# Mutating a minibinder against a probable thymidylate kinase

The target was a probable thymidylate kinase from Sulfolobaceae.

Target sequence: MFLVSIEGIDGSGKTTLALKLVERLQKTGRRSLYTKEPFTPELTGMIERLGWNDPVALTLLFSADRRIHVKWMEEQNAEVVITDRYVHSTIAYQSAMGIEKEWIALVNSKFPQPQLTVLLDVDPNVAVSRIKKGDIFDFPEKRRLLEKVREKYLELARGDTFLVVDANRPIEEIQERVFTYLLERLP

Starting minibinder: QSREELEYYYRQFQHAQRIYYRYSRPGGNGFPPAEREALWRLFVVMQRRLVRFLDENGLDYYYL

Computed backbone of the complex, before any changes:
Amino acid sequence: MFLVSIEGIDGSGKTTLALKLVERLQKTGRRSLYTKEPFTPELTGMIERLGWNDPVALTLLFSADRRIHVKWMEEQNAEVVITDRYVHSTIAYQSAMGIEKEWIALVNSKFPQPQLTVLLDVDPNVAVSRIKKGDIFDFPEKRRLLEKVREKYLELARGDTFLVVDANRPIEEIQERVFTYLLERLP
Amino acid sequence: QSREELEYYYRQFQHAQRIYYRYSRPGGNGFPPAEREALWRLFVVMQRRLVRFLDENGLDYYYL
Repeated sequence: MFLVSIEGIDGSGKTTLALKLVERLQKTGRRSLYTKEPFTPELTGMIERLGWNDPVALTLLFSADRRIHVKWMEEQNAEVVITDRYVHSTIAYQSAMGIEKEWIALVNSKFPQPQLTVLLDVDPNVAVSRIKKGDIFDFPEKRRLLEKVREKYLELARGDTFLVVDANRPIEEIQERVFTYLLERLP
Repeated sequence: QSREELEYYYRQFQHAQRIYYRYSRPGGNGFPPAEREALWRLFVVMQRRLVRFLDENGLDYYYL
């Protein structure tokens, strides 16, 4: 499988981009699969109950969930798998919450690296304004966290497997740029 | 509203994914390969319906 991860802060447009890319790949005749993390209903429930208050527990739960998710992805016989969040979400979010990146990377060292990581880089104020339910749960602490998470993503994105995209732009412009880039790299 | 319809289509898509996961578990007592393939195709159909709804209504999904 050719593994693509879509990364970015909450409200960056990951889900819409991932779904549209998979549909376009399917229209080219490639067996292509959309998926997301957290993946398992059981661990998703535990993560939701923890909230943002225990970054050590969150690191472990996301990583355990990811082990199950990777095994499942490998069994789907898909040419392309696009995952809405992956390892870099855990590194960015949990290191922004004060967890050492080296420890998070070690915990996640057994998972396959994506062939492509698309980072949707967006202004946190723009991202928050896009989240329709966020008005009820939009706290100043969350905005500060998202700025730190964005900084952690940009640090990670210095690698060769990242495509950084300005996610302040309209989704149709982003989708076309990412799809063209992806097609050039598919076998 | 189009937003309520978006949440409906997204939930249908998530339900199809969860069903496929439940019955295709790694190394487990899941469905035979042919039945798993049928469920995967249903999941893909629900995905396409969601994308079509987004495109037809000029909508984006920014949650998660």

Nothing here was measured in an experiment; all structures and effects on binding are computational predictions.

## Y63→H and L64→F

With Y63→H and L64→F at the binder's C-terminus, the first variant was expected to bind about as well as the starting design. H63 rested against target K133 as the tyrosine had. L64 had made a backbone hydrogen bond to target K14, whereas F64 only grazed D10, K14 and R85, so the larger side chain found no snug seat. The starting design remained the template on which mutations were made.

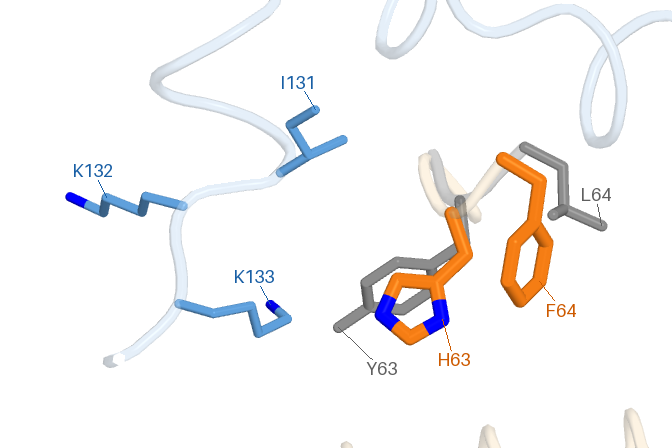
Y63→H and L64→F near target I131, K132 and K133, with old side chains in gray, new ones in orange and target residues in blue. Throughout, dashed lines are the polar contacts of just the one model drawn; the text counts only contacts that most of the models share.

## Y63→W

Y63→W alone also left the expected binding essentially unchanged, and was not kept. The indole retained the contact with target K133 and reached I131 as well. Since tyrosine, histidine and tryptophan could all lie against this lysine, ring size probably mattered little here.

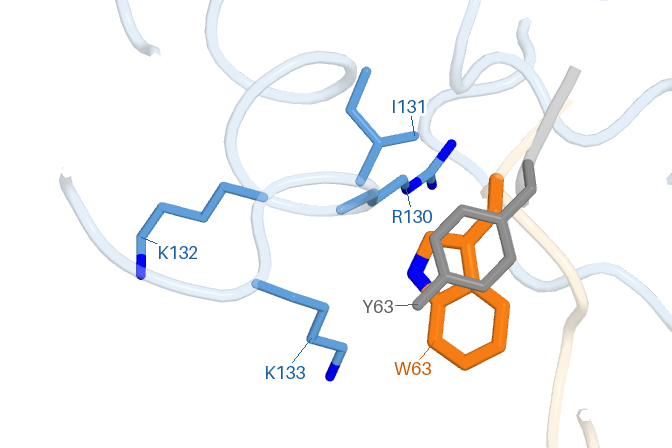
Y63→W beside target R130, I131, K132 and K133.

## R18→Y

The R18→Y variant, altered in the binder's first helix, was expected to be neither a stronger nor a weaker binder. R18 had no consistent partner, while Y18 lay against target P41, a common pairing of an aromatic ring with proline. However, binder Y21 lost touch with T40 and P41, and binder P26 with W72, so one contact may simply have been traded for others. The template stayed as it was.

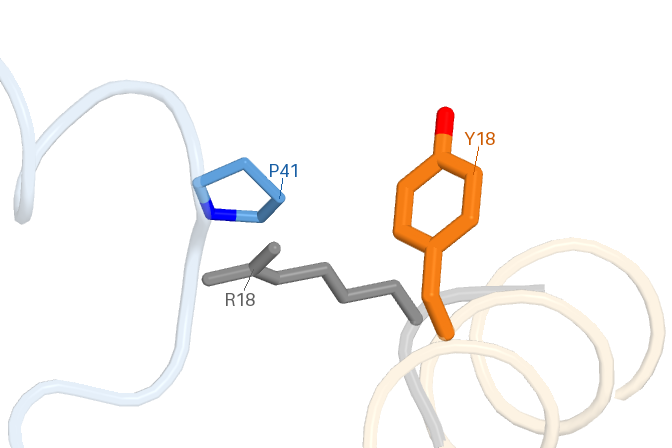
R18→Y next to target P41.

## R48→V, D60→E and L64→Y

Combining R48→V, D60→E and L64→Y produced no real change in expected binding. Position 48, in the second helix, went from brushing target Q26 to brushing E23. In the binder's tail, E60 sat against T16 and I171 just as the aspartate had, and Y64 preserved the backbone hydrogen bond to K14. The interactions were much the same as before, and none of these mutations was carried forward.

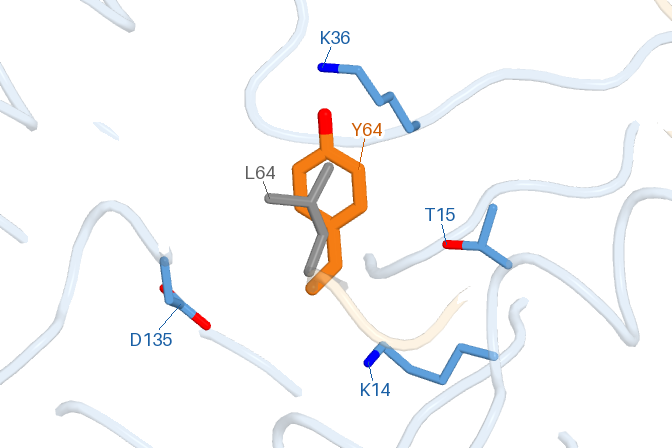
L64→Y with target K14, T15, K36 and D135.

## Y20→H, V51→T and L64→V

A variant carrying Y20→H, V51→T and L64→V was expected to be a weaker binder, and its position on the target was too uncertain for new contacts to be read. In the template, Y20 lay against target W72 and Q76 and hydrogen-bonded to the latter, while V51 touched L19 and E23. Histidine might have been too short to replace the tyrosine, and threonine would have brought a hydroxyl toward a leucine. Neither effect could be separated from the change at L64, and the set was dropped.

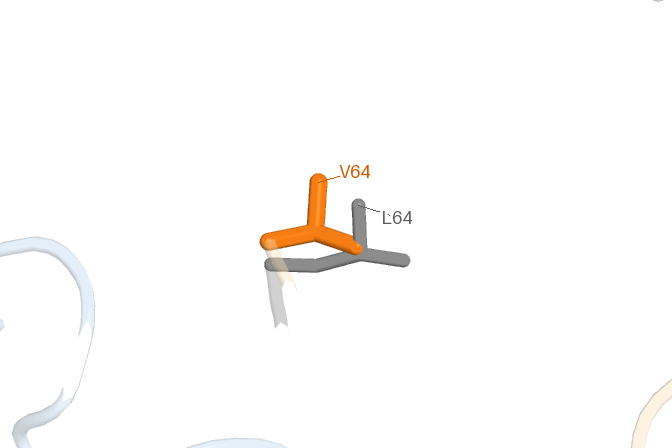
L64→V, with no target residue near enough to be drawn.

## Y21→W, R25→M and Y61→M

Y21→W, R25→M and Y61→M together gave a variant expected to be on a par with the template. W21 kept the tyrosine's contacts with target F39, T40 and P41 and extended to W72. Position 25 remained peripheral, skimming I68 and W72 instead of E75. M61 still touched T15 and made the backbone hydrogen bond to T16, suggesting that a ring was unnecessary there. The template was retained.

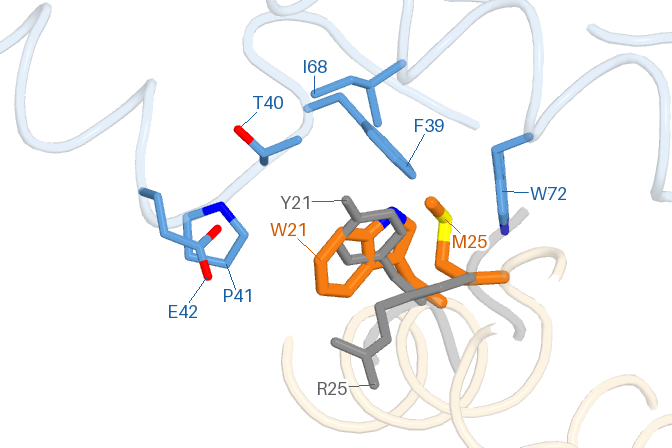
Y21→W and R25→M among target F39, T40, P41, E42, I68 and W72.

## F13→L and L50→K

After F13→L and L50→K, the design was expected to be a weaker binder, and no reliable model of the complex emerged. The original residues converged on target L19 from the binder's two helices, with F13 also meeting Y34. Shrinking one and putting a charge on the other plausibly disrupted this hydrophobic cluster, although their separate contributions were unknown. Both mutations were discarded.

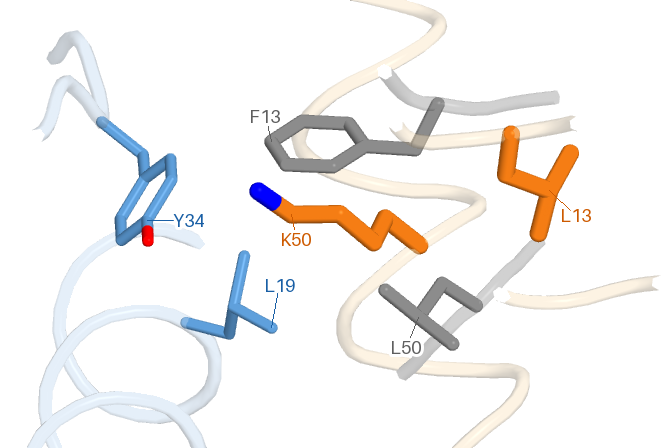
F13→L and L50→K near target L19 and Y34, with the variant superimposed on the earlier design's pose.

## V51→W

The single mutation V51→W was expected to make a weaker binder and was not adopted. Valine had fitted against L19 and E23 on a target helix, whereas the tryptophan variant could not be placed with confidence. The likeliest inference was that so large a ring had no room between the two helices.

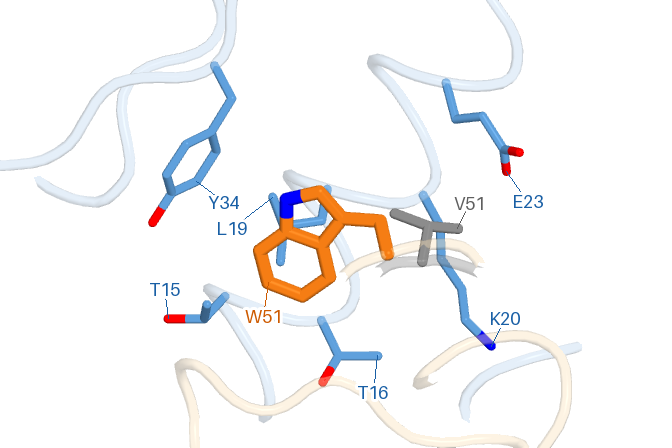
V51→W by target T16, L19, K20 and E23, with the variant overlaid on the earlier design's pose.

## Q14→R, Q47→R and D55→E

Q14→R, Q47→R and D55→E likewise yielded what was expected to be a weaker binder, with no dependable docking geometry. Q14 had only brushed target K36, but an arginine there could have been repelled by the lysine. Q47 had lain against L19 and V22 while hydrogen-bonding to Q26, a largely nonpolar setting for a new charge. D55 formed a salt bridge with K20 close to the acidic E23 and E172, so lengthening it might have upset that balance. Any of these could have been responsible, and the template was unchanged.

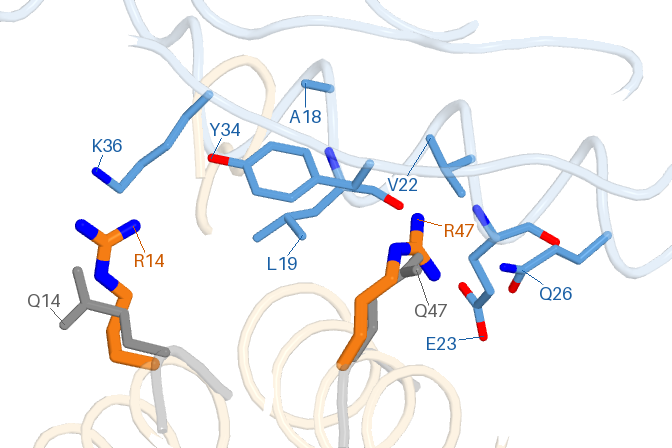
Q47→R and Q14→R near target L19, V22, Q26, Y34 and K36, with the variant set onto the earlier design's pose.

## F13→H, S24→Y and P26→S

The variant with F13→H, S24→Y and P26→S was expected to be a weaker binder too, and its placement was again unresolved. Histidine made the partner of target L19 and Y34 more polar. Tyrosine replaced a small serine that hydrogen-bonded to target W72, and the loop lost a rigid proline that had rested on K71, W72 and E75. With separate patches disturbed at once, the cause could not be assigned. None of the mutations was kept.

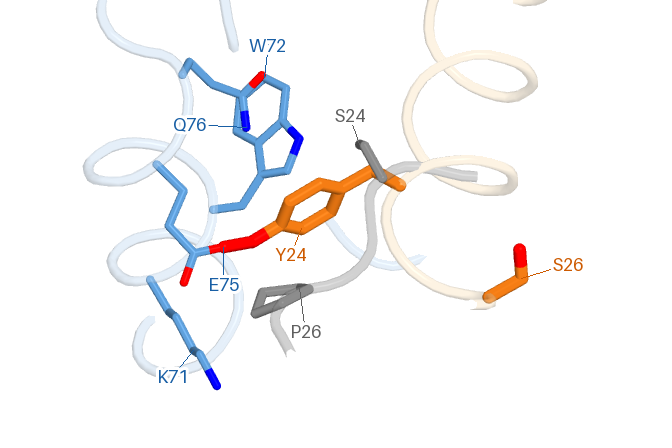
S24→Y and P26→S alongside target K71, W72, E75 and Q76.

## Y61→L

With Y61→L alone, the design was expected to be a stronger binder. Like tyrosine and methionine before it, leucine touched target T15 and made the backbone hydrogen bond to T16, so the local contacts did not explain the gain. Small shifts occurred elsewhere, with binder R3 reaching target K133 and binder P26 leaving K71. A compact, branched side chain may simply have settled better beside T15. This variant became the template.

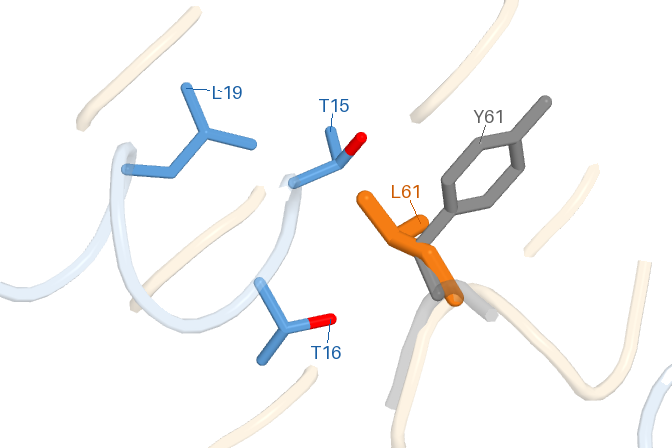
Y61→L beside target T15, T16 and L19.

## S24→E

Introducing S24→E into the new template gave a variant expected to be a much weaker binder, for which no trustworthy pose was found. The serine at the end of the first helix had hydrogen-bonded to target W72. Glutamate can also accept a hydrogen bond, but it is longer and charged, and probably could not be accommodated so close to the indole. S24 was retained.

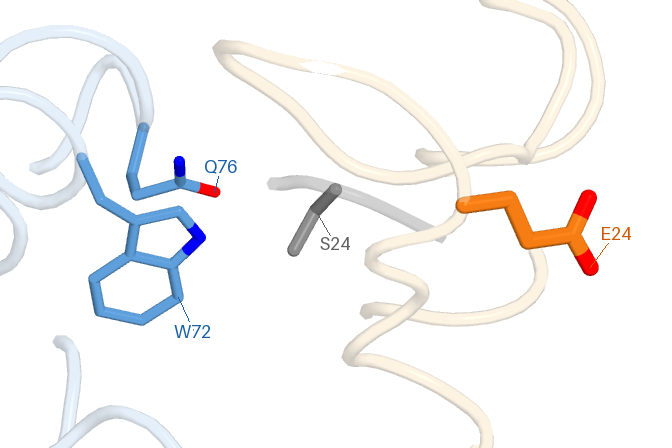
S24→E near target W72 and Q76, with the variant superimposed on the earlier design's pose.

## W40→Y and V44→H

W40→Y and V44→H, a turn apart on the second helix, were together expected to make a stronger binder. W40 had lain across target R31, S32 and L33, and V44 against Q26, without hydrogen bonding. Y40 kept the contact with R31 and formed hydrogen bonds to Q26 and the backbone of S32. H44 stayed against Q26 and also bonded to the S32 backbone.

S32 lies in a target strand, and its accessible backbone apparently suited rings bearing well-placed polar groups. The benefit could not be divided between the mutations, and both joined Y61→L in the template.

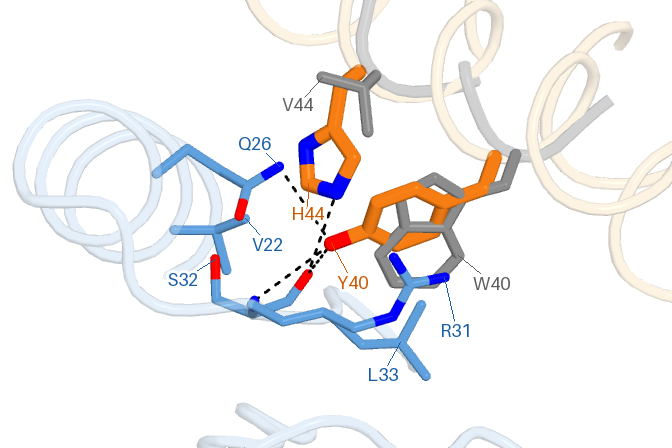
W40→Y and V44→H facing target V22, Q26, R31, S32 and L33.

## E37→W and Y40→N

The E37→W and Y40→N variant was expected to be a far weaker binder and had no well-defined position on the target. Tryptophan could not reproduce the salt bridge between E37 and target R31. Asparagine, though polar, was probably too short to cover R31 and reach Q26 and S32 as Y40 did. Either loss could have mattered, and the pair was rejected.

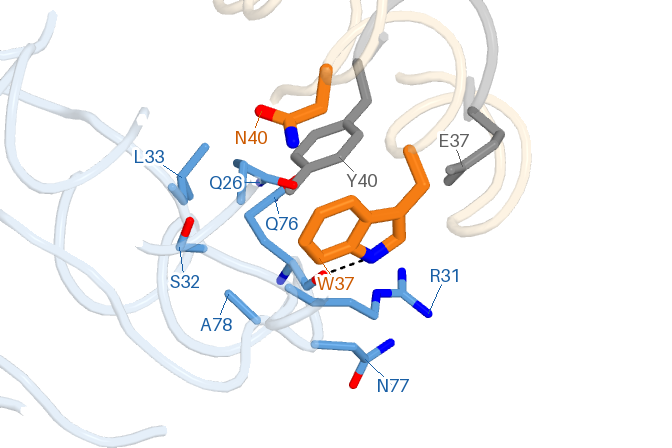
Y40→N and E37→W with target Q26, R31, S32, L33 and Q76.

## G30→L, D60→Q and L64→N

With G30→L, D60→Q and L64→N, the resulting variant was expected to be a stronger binder. Loop position 30 had no persistent target contact before or after. Q60 gave up a hydrogen bond that D60 made to target T16 in this template, but lay against both T16 and I171. L64 had by now no stable partner, whereas N64 made the backbone hydrogen bond to K14 and hydrogen-bonded to D84. Binder Y62 also regained contact with target G11 and G13.

A small amide plausibly suited the charged surroundings of K14 and D84 and helped seat the tail, though L64→N was never tested alone. All three mutations entered the template.

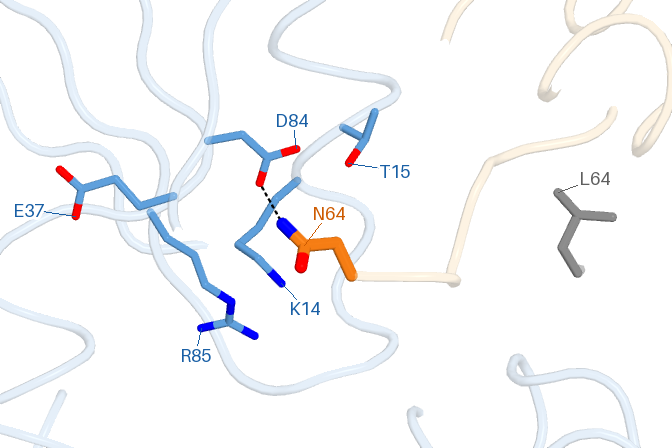
L64→N among target K14, T15, E37, D84 and R85, with the old binder laid onto the new pose.

## F13→L and H44→A

F13→L paired with H44→A was expected to give a much weaker binder. L13 still touched target L19 but no longer reached Y34. A44 scarcely met Q26 and lacked the hydrogen bonds that H44 made to Q26 and the S32 backbone. New contacts elsewhere, including a salt bridge from binder E7 to target K132, evidently did not compensate. Every variant lacking F13 had fared worse, but always with other mutations present, so its importance remained an inference. The template was left unchanged.

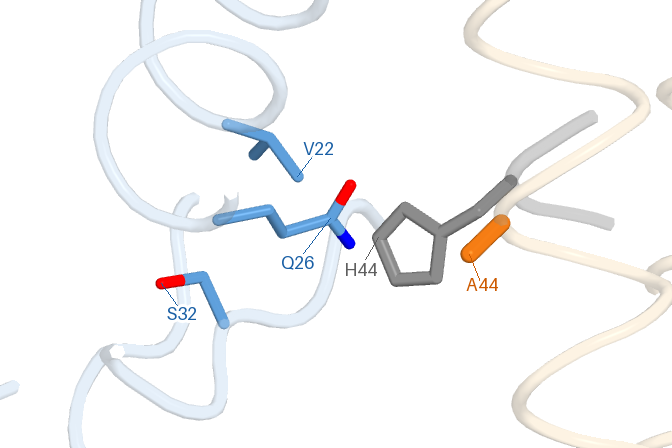
H44→A opposite target V22, Q26 and S32.

## The final design

The best design carried G30→L, W40→Y, V44→H, D60→Q, Y61→L and L64→N. It had a confidently modelled interface and was expected to be a much stronger binder than the starting design.

Final sequence: QSREELEYYYRQFQHAQRIYYRYSRPGGNLFPPAEREALYRLFHVMQRRLVRFLDENGLQLYYN

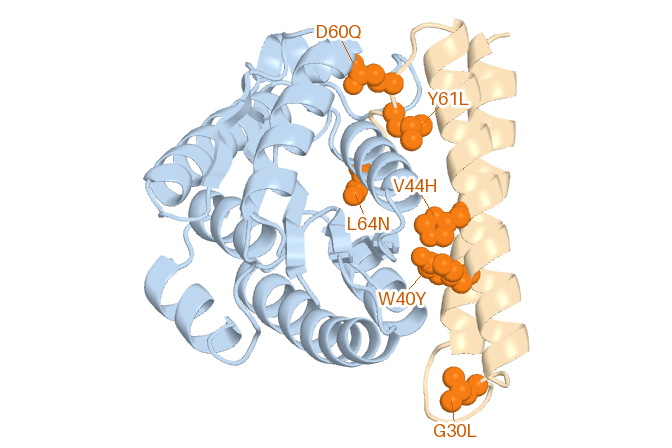
The whole final complex, with the target in pale blue, the binder in pale orange and side chains that differ from the start as orange spheres.

## What this target wanted from a binder

The predictions favored a hydrophobic cluster around target L19, with binder F13 reaching Y34, a nonpolar L50, a small V51 and an uncharged Q47. Beside it, they favored the hydrogen-bonding rings of Y40 and H44 at target Q26 and the S32 backbone. The best design also kept salt bridges from binder E37 to target R31 and from D55 to K20, along with Y20 and a small S24 at target W72. In the tail, leucine was preferred at 61, and the favored combination put neutral amides at 60 and 64, with N64 engaging target K14 and D84.

The clearest things to avoid were a bulky ring at 51 and a long, charged side chain at 24, each unfavorable on its own. Combinations that shrank F13, Y40 or H44, or made the L19 cluster more polar, were also predicted to weaken binding. Adding aromatic surface at 18, 21 or 63 brought extra contacts but no expected gain.